Side-chain replacements in a nanobody against LpqN

The target is lipoprotein LpqN from Mycobacteriaceae: MKATTRTAAILAMLTLVTASCTRVVEDAQAVPGQDLLEAAATDNPDCEEVDAQLATVDSRNPDEPVLKVPQPDGWERTTMMDSELIRFAMANPALGTPEFAPTAVVTLESGPGNEDPEVVFSSQRDALESGLGATDISVESHTLCGLPAETIHYQMPPMGLVAPHPAMVTAAVLHTDDMTFVAAVTVQTTDPANPAYQRDAETILSGFQMLPPTKG

The starting nanobody, numbered sequentially along its chain, is: QVQLVESGGGLVQAGGSLRLSCAASERTFNYVMFGWFRQAPGKEREFVAAINVFAGSTDYADSVKGRFTISRDNNKNTISLQMNSLKPEDTAVYYCAALSFTDQGGVIYLEEHWGQGTQVTVSS

In silico complex, binder last:
């Protein structure tokens, strides 16, 4: 699986170059091919591989972590909610109800200093419980790309416009020399029993990547 | 803060038509659903119509299906409800509502917005 996934990802990049410039690709493949494969493997050694294309989340400056999010078939990127906080959003209309399509939303926050990840996670749990009024909160501590991470399953409070439904958020914390970054991916649907949603949500959350800044 | 403002209500005779409009104070970039609801005196608020922003699909209560049409004008940031073949049973306060994303501590969740309502009275 790892070798096949790494080969598939690298072949996609090499195939794109090969399709565009066959003469150049042959030269590039001979000279930089091993370095490209090694660089790709080194970039993602602690990240879980998943069976979906990874979308790169646009960065607002070079000191930010590199974020990548799995985009399973049927999930459509929308930029209409993009902001300083919301860095990527997508929805899958085919898995939804007429009123609501499942969504996945990526956020990135930062602050000065070397904040303890548990303080960050506790603050997020408090925001869900006290701020939102979420119930049935279940917490799983884990790692994401080698970073401290937490996944929270919760129940949205009753609403008038949409049926009560569960949601999940995975957050990860990355420190640079002088900053703490917190990335989070929130997924939700009003049709949680749908097996395709369940599979896609697991893929999105487990395959999300948070990597050190490229030059930072 | 987003505000929804309904207009177009009034008095109409049975068999007539009205067009309700709902304007949002801000552009609706973050909205995922718009809907119309109504509440007659002594009754619970009930669903009338909705449009899903991502899919563009619409849904209607059985009692209005075929008579009412919900539509969105992206250029004017308005949602409309065309009501034809009105019946006395359609008499109610009609509310525009929207569902949007909001943030708390980096976690995205849904927030409801409701208009103040507009009266529709259908005389026999």
């Amino acid at each position: 699986m790892k070798a096949t996934t790494r080969t598939a990802a690298i072949l996609a990049m090499l195939t794109l170059v090969t399709a565009s410039c066959t003469r150049v690709v042959e030269d590039a493949q001979a000279v930089p091919g091993q370095d490209l494969l090694e660089a790709a493997a080194t970039d993602n050694p602690d990240c879980e591989e998943v069976d979906a294309q990874l979308a790169t989340v646009d960065s607002r400056n070079p000191d930010e972590p590199v974020l990548k999010v799995p985009q399973p078939d049927g999930w459509e990127r929308t930029t209409m909610m993009d902001s300083e906080l919301i860095r990527f959003a997508m929805a899958n209309p085919a898995l939804g109800t007429p009123e609501f399509a499942p969504t996945a939303v990526v956020t990135l926050e930062s602050g000065p200093g070397n904040e303890d990840p548990e303080v960050v996670f506790s603050s997020q749990r408090d925001a869900l419980e006290s701020g939102l009024g979420a119930t049935d909160i279940s917490v799983e501590s884990h790692t994401l790309c080698g970073l401290p991470a937490e996944t929270i399953h919760y129940q949205m409070p009753p609403m008038g416009l949409v049926a009560p439904h569960p949601a999940m958020v995975t957050a990860a914390v990355l420190h640079t020399d002088d900053m703490t970054f917190v990335a989070a991916v929130t997924v939700q649907t009003t049709d949680p029993a749908n097996p395709a949603y369940q599979r896609d949500a697991e893929t999105i959350l487990s395959g999300f990547q948070m990597l050190p800044p490229t030059k930072g | 803060q987003v505000q929804l403002v309904e207009s177009g209500g009034g008095l109409v005779q049975a068999g007539g038509s009205l067009r309700l409009s709902c304007a949002a104070s801000e552009r609706t970039f973050n909205y995922v659903m718009f809907g119309w609801f109504r509440q007659a005196p002594g009754k619970e608020r009930e669903f009338v119509a909705a449009i899903n922003v991502f899919a563009g699909s619409t849904d209607y209560a059985d009692s209005v299906k075929g008579r009412f049409t919900i539509s969105r004008d992206n250029n004017k940031n308005t949602i409309s409800l065309q009501m034809n073949s009105l019946k006395p049973e359609d008499t109610a306060v009609y509310y525009c509502a929207a569902l949007s994303f909001t943030d708390q501590g980096g976690v995205i969740y849904l927030e409801e917005h409701w208009g103040q309502g507009t009266q529709v009275t259908v005389s026999s």

All structures and binding effects described here are computed, so they are plausible estimates and not measurements.

1. The first mutant carries S57I in CDR2, where the nanobody's Ser57 hydrogen-bonds to the backbone of target Pro98. Computed binding is essentially unchanged from the starting design, which remains the reference, the best design so far. Ile57 rests against Pro98, so a nonpolar contact may make up for the lost hydrogen bond.

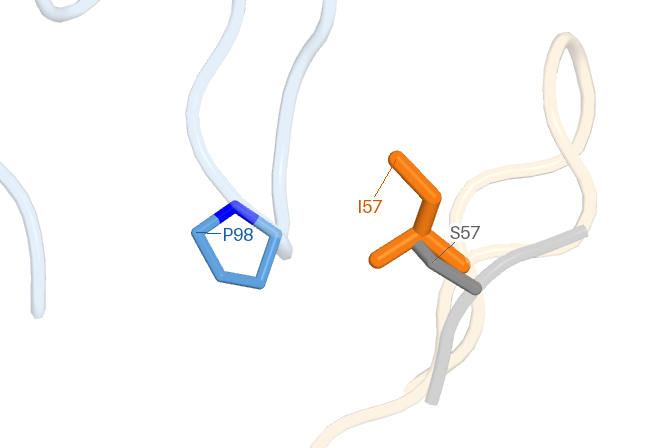
S57I beside target Pro98, with the old side chain in gray, the new one in orange and the target in blue. Dashes in these pictures mark polar contacts in a single prediction; the text counts only contacts that most of the models share.

2. L99S+E112Y alters CDR3. Leu99 lies against target Phe100, Leu161 and Val162, while Glu112 contacts the target's Met159 to Leu161 loop and hydrogen-bonds to the backbone of Gly160 and Leu161. The pair is predicted to weaken binding greatly and is dropped. Neither new residue can be placed reliably. Lost hydrophobic packing, lost hydrogen bonds or both could be responsible.

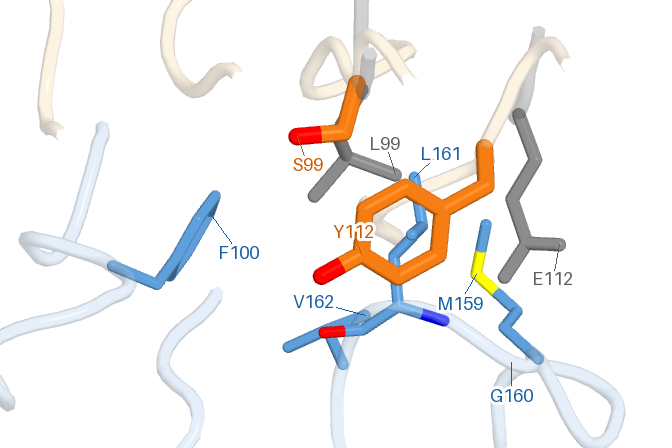
L99S+E112Y laid onto the reference pose, with target Phe100 and Met159 to Val162.

3. L99W changes only the leucine that meets target Phe100, Leu161 and Val162. Computed binding goes down sharply, and Leu99 stays. The position of Trp99 is uncertain, but since it is still hydrophobic, the likely problem is its bulk.

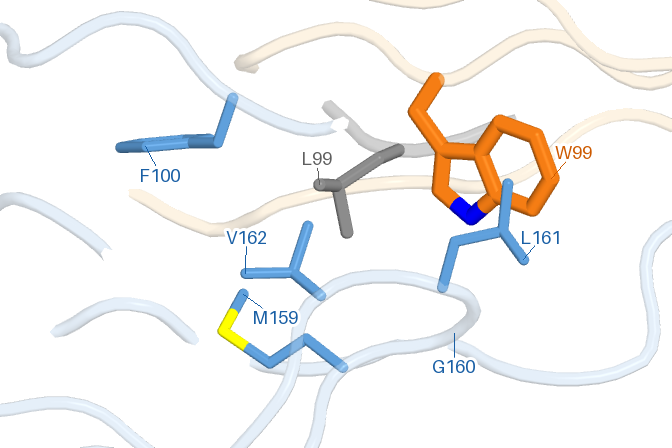
L99W with target Phe100 and Met159 to Val162.

4. E112D shortens the CDR3 side chain that bonds to the backbone of target Gly160 and Leu161. This replacement is predicted to weaken binding and is not kept. No dependable placement emerges for Asp112. With the charge preserved, the result suggests that the carboxylate needs glutamate's reach.

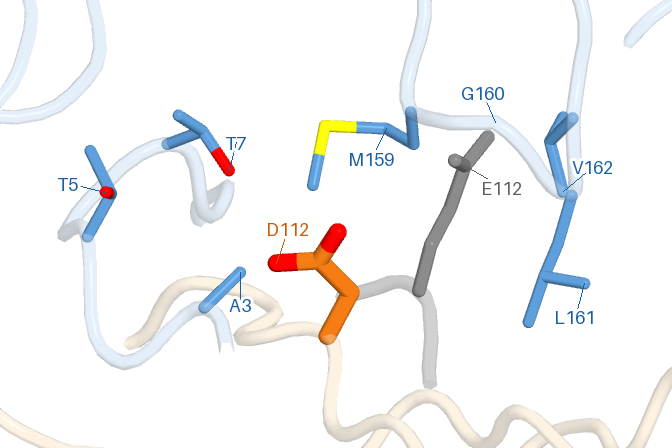
E112D with target residues including Met159, Gly160, Leu161 and Val162.

5. M33E+V107I replaces CDR1 Met33, which contacts target Glu99 and Leu161, and CDR3 Val107, which contacts Leu128 on a target helix. Computed binding goes up, and this mutant becomes the reference. Ile107 reaches target Gln124 and Val169 as well as Leu128, and the backbone of nanobody Gly105 gains a hydrogen bond to Gln124. Glu33 only grazes the target, and nanobody Leu99, Glu112 and Trp114 lose some packing. Better filling by isoleucine is a plausible cause, though neither replacement is tested alone.

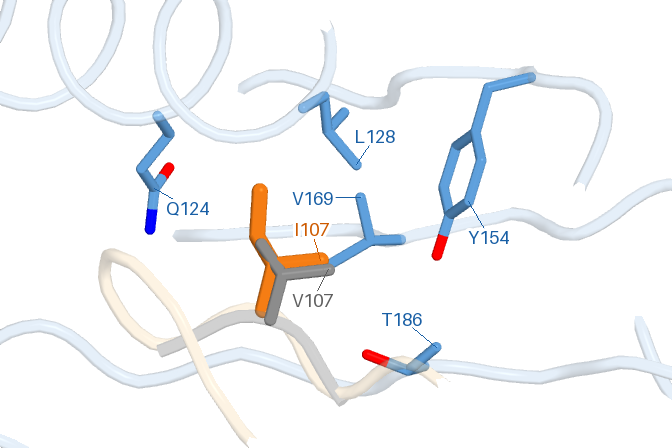
V107I with target Gln124, Leu128, Tyr154, Val169 and Thr186.

6. In N52L+G105T, the original CDR2 Asn52 lightly brushes target Glu99, Phe100 and Ala101, and CDR3 Gly105 makes the backbone bond to target Gln124. A large drop in computed binding follows, so both are retained. The mutant has no clear binding arrangement. Threonine may disturb a loop shape that glycine allows, or leucine may suit its surroundings poorly.

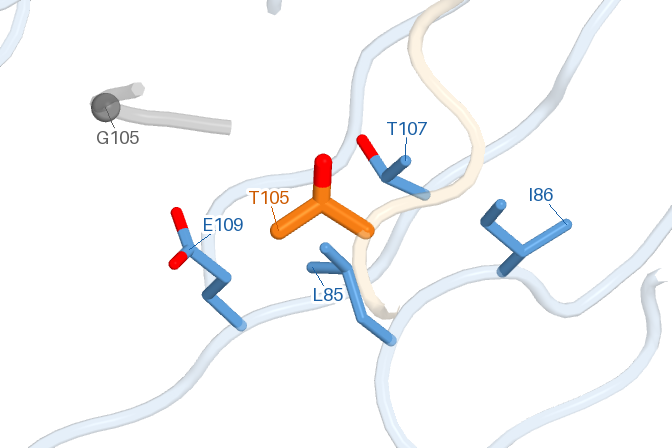
G105T laid onto the reference pose, with target Leu85, Ile86, Thr107 and Glu109.

7. A50G removes a CDR2 methyl group that has only marginal contact with target Leu161. Computed binding goes down, and the reference keeps alanine. Gly50 makes no consistent contact with the target. So small a contact change explains little, although glycine might loosen the base of CDR2.

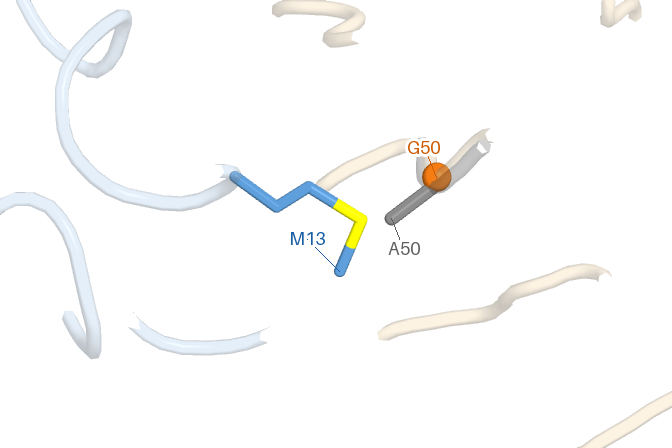
A50G with target Met13, the reference nanobody laid onto the mutant's pose.

8. E33D shortens the CDR1 glutamate that skims target Glu99, Phe100 and Leu161. Predicted binding holds about level, and Glu33 stays. Asp33 skims the same residues plus Val162, while nanobody Asn30 picks up contact with target Met81. Unlike at position 112, the length of the acid seems to matter little here.

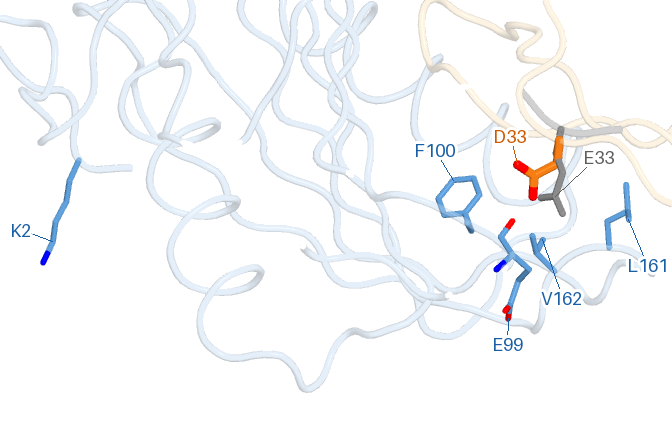
E33D with target residues including Glu99, Phe100, Leu161 and Val162.

9. L110A trims the CDR3 leucine nestled against target Phe100, Met159 and Gln188. It is predicted to weaken binding severely and is discarded. Ala110 cannot be located with confidence, but a methyl group probably leaves empty much of the hydrophobic space that leucine fills.

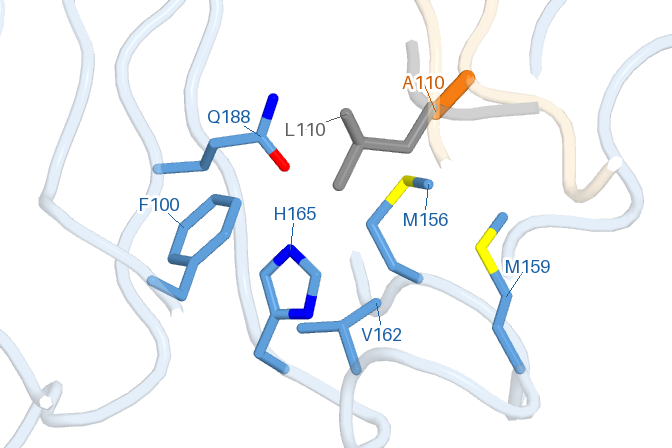
L110A laid onto the reference pose, with target residues including Phe100, Met159 and Gln188.

10. S57V returns to CDR2 Ser57, which now only brushes target Thr97 and Pro98. Computed binding goes down, leaving the reference as it is. Val57 sits against Pro98, just as isoleucine does without penalty in the starting design. These contacts do not explain the difference, but neither branched side chain brings a gain.

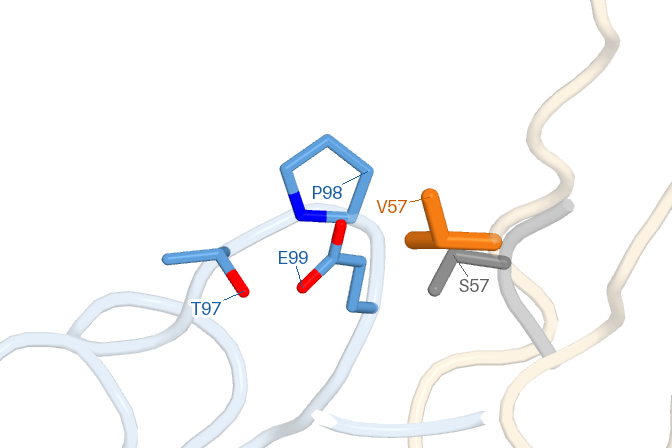
S57V with target Thr97, Pro98 and Glu99.

11. F54R replaces the CDR2 ring that lies on target Thr78, Met81, Ala91 and Thr103. Computed binding falls steeply, so Phe54 remains. The model gives no trustworthy placement for Arg54. This uncharged patch probably suits a nonpolar ring and offers little to repay stripping water from a charge.

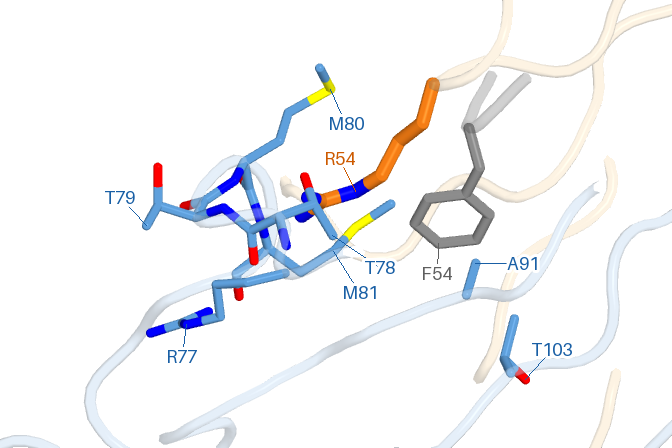
F54R laid onto the reference pose, with target residues including Thr78, Met81, Ala91 and Thr103.

12. N52Q lengthens the CDR2 amide that scarcely reaches target Glu99, Phe100 and Ala101. The replacement is predicted to strengthen binding and joins the reference. Gln52 hydrogen-bonds to the backbone of target Thr97, Pro98 and Ala101 and leans on Phe100. The extra methylene apparently brings the amide within reach of the loop's polar backbone groups.

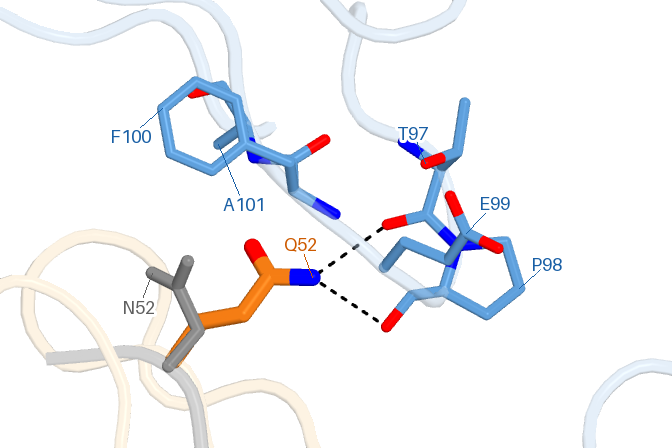
N52Q with the target loop from Thr97 to Ala101.

13. F54Y+I108Q makes two side chains more polar. Phe54 covers target Thr78, Met81, Ala91 and Thr103, and CDR3 Ile108 contacts target Ile86, Val105, Thr107 and Thr186. Computed binding goes down by a wide margin, and the pair is set aside. Tyr54 loses Thr78, while Gln108 keeps only Val105 and adds a hydrogen bond to target Gln188. That bond seems not to repay the lost packing, though the share of each replacement is unknown.

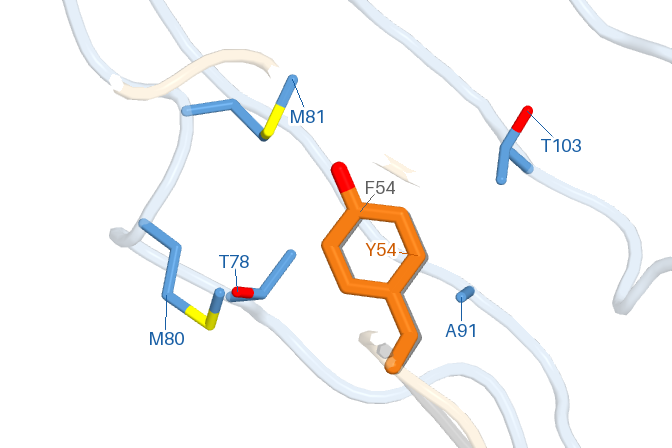
F54Y with target Thr78, Met80, Met81, Ala91 and Thr103.

14. G56P replaces a CDR2 glycine that has no persistent contact with the target. Computed binding goes up, and Pro56 is carried forward. It only grazes target Pro93, which hardly accounts for the gain. Proline restricts the backbone and may hold CDR2 in a shape that fits the target.

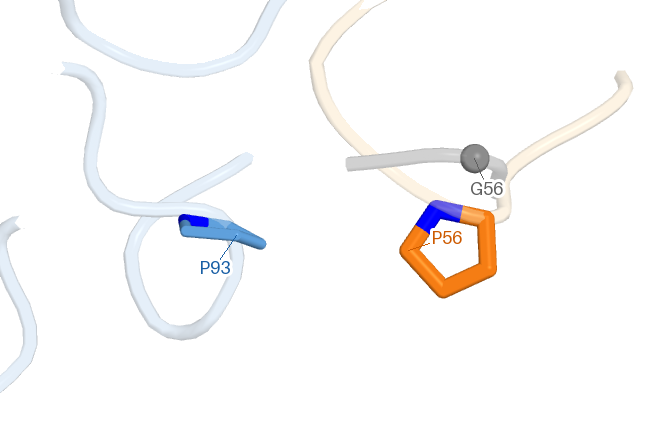
G56P with target Pro93.

15. D59Y puts an aromatic ring in place of the CDR2 aspartate that rests on target Pro98. The mutant is predicted to bind much more weakly and is not adopted. Tyr59 contacts target Thr97 and Pro98, but nanobody Glu33 loses the contact it now has with target Leu161, framework Phe37 leaves target Gly160, and Gln52 loses its bond to target Ala101. The larger ring may shift the nanobody, gaining a local contact at its neighbors' expense.

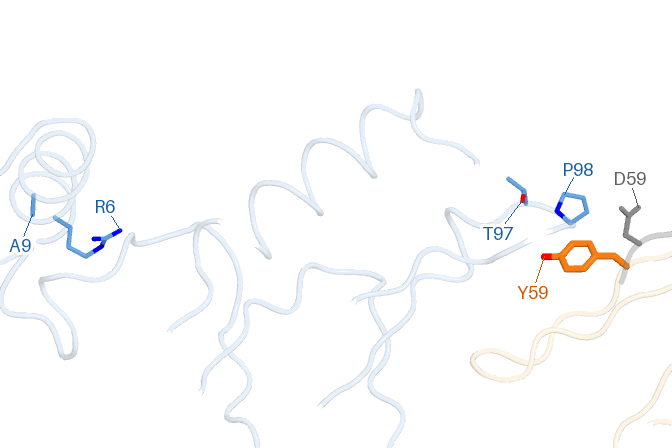
D59Y with target residues including Thr97 and Pro98.

16. E33V+F101A changes Glu33, which touches target Leu161, and CDR3 Phe101, which lies across target Met81, Thr103 and Val105. Computed binding goes down, and neither replacement is kept. Val33 still meets Leu161, whereas Ala101 barely reaches Met81. Nanobody Phe54 also loses target Thr103, although Gln52 gains contact with target Glu99. The missing ring is the likelier cause, but this pair does not isolate it.

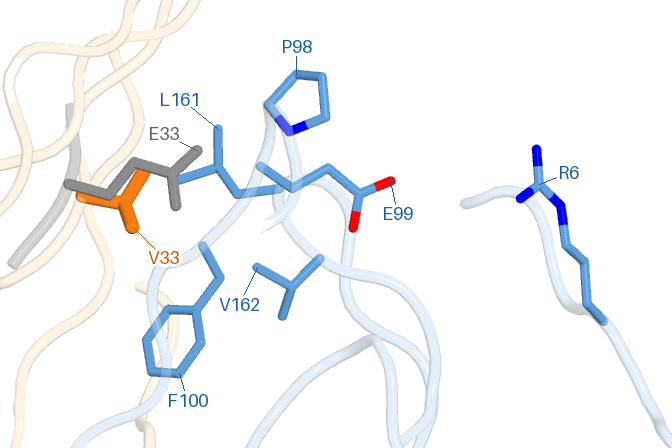
E33V with target residues including Glu99, Phe100, Leu161 and Val162.

The best design overall is M33E+N52Q+G56P+V107I, whose computed binding is far stronger than that of the starting nanobody: QVQLVESGGGLVQAGGSLRLSCAASERTFNYVEFGWFRQAPGKEREFVAAIQVFAPSTDYADSVKGRFTISRDNNKNTISLQMNSLKPEDTAVYYCAALSFTDQGGIIYLEEHWGQGTQVTVSS

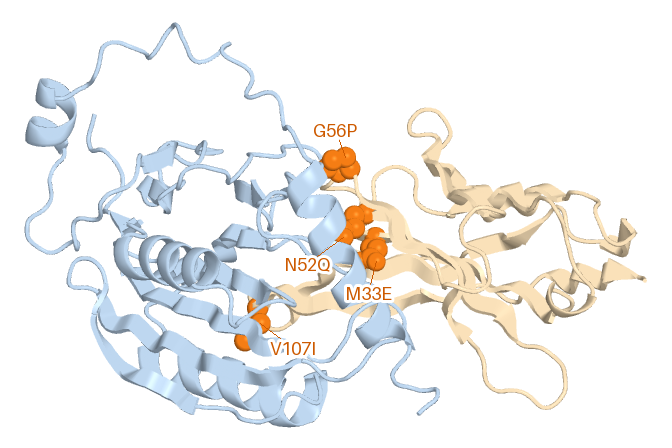
The final complex, with LpqN in pale blue, the nanobody in pale orange and the side chains of M33E+N52Q+G56P+V107I as orange spheres.

The predictions favor a binder with well-fitted hydrophobic side chains at the heart of the interface. Nanobody Phe54 and Phe101 cover the patch around target Met81 and Thr103, and Ile108 lies on the neighboring strands. Leu99 and Leu110 meet the target loops bearing Phe100 and Met159 to Val162. Isoleucine at 107 reaches the target helix at Gln124 and Leu128 and is favored together with Glu33, where aspartate does about as well.

Polar side chains are favored where they are long enough to bond to the target's backbone: glutamine at nanobody position 52 for the Thr97 to Ala101 loop, and glutamate at 112 for Gly160 and Leu161. In CDR2, proline at 56 and alanine at 50 both fare better than glycine, possibly because they limit flexibility.

The predictions argue against shortening Leu110 or Glu112, placing arginine at 54 or valine at 57, and putting large rings at 99 or 59. Making Phe54 and Ile108 more polar, trimming Phe101 and replacing Gly105 also look unfavorable, though that evidence comes only from paired replacements. A new contact does not by itself raise computed binding, so each should be weighed against the packing and hydrogen bonds it displaces.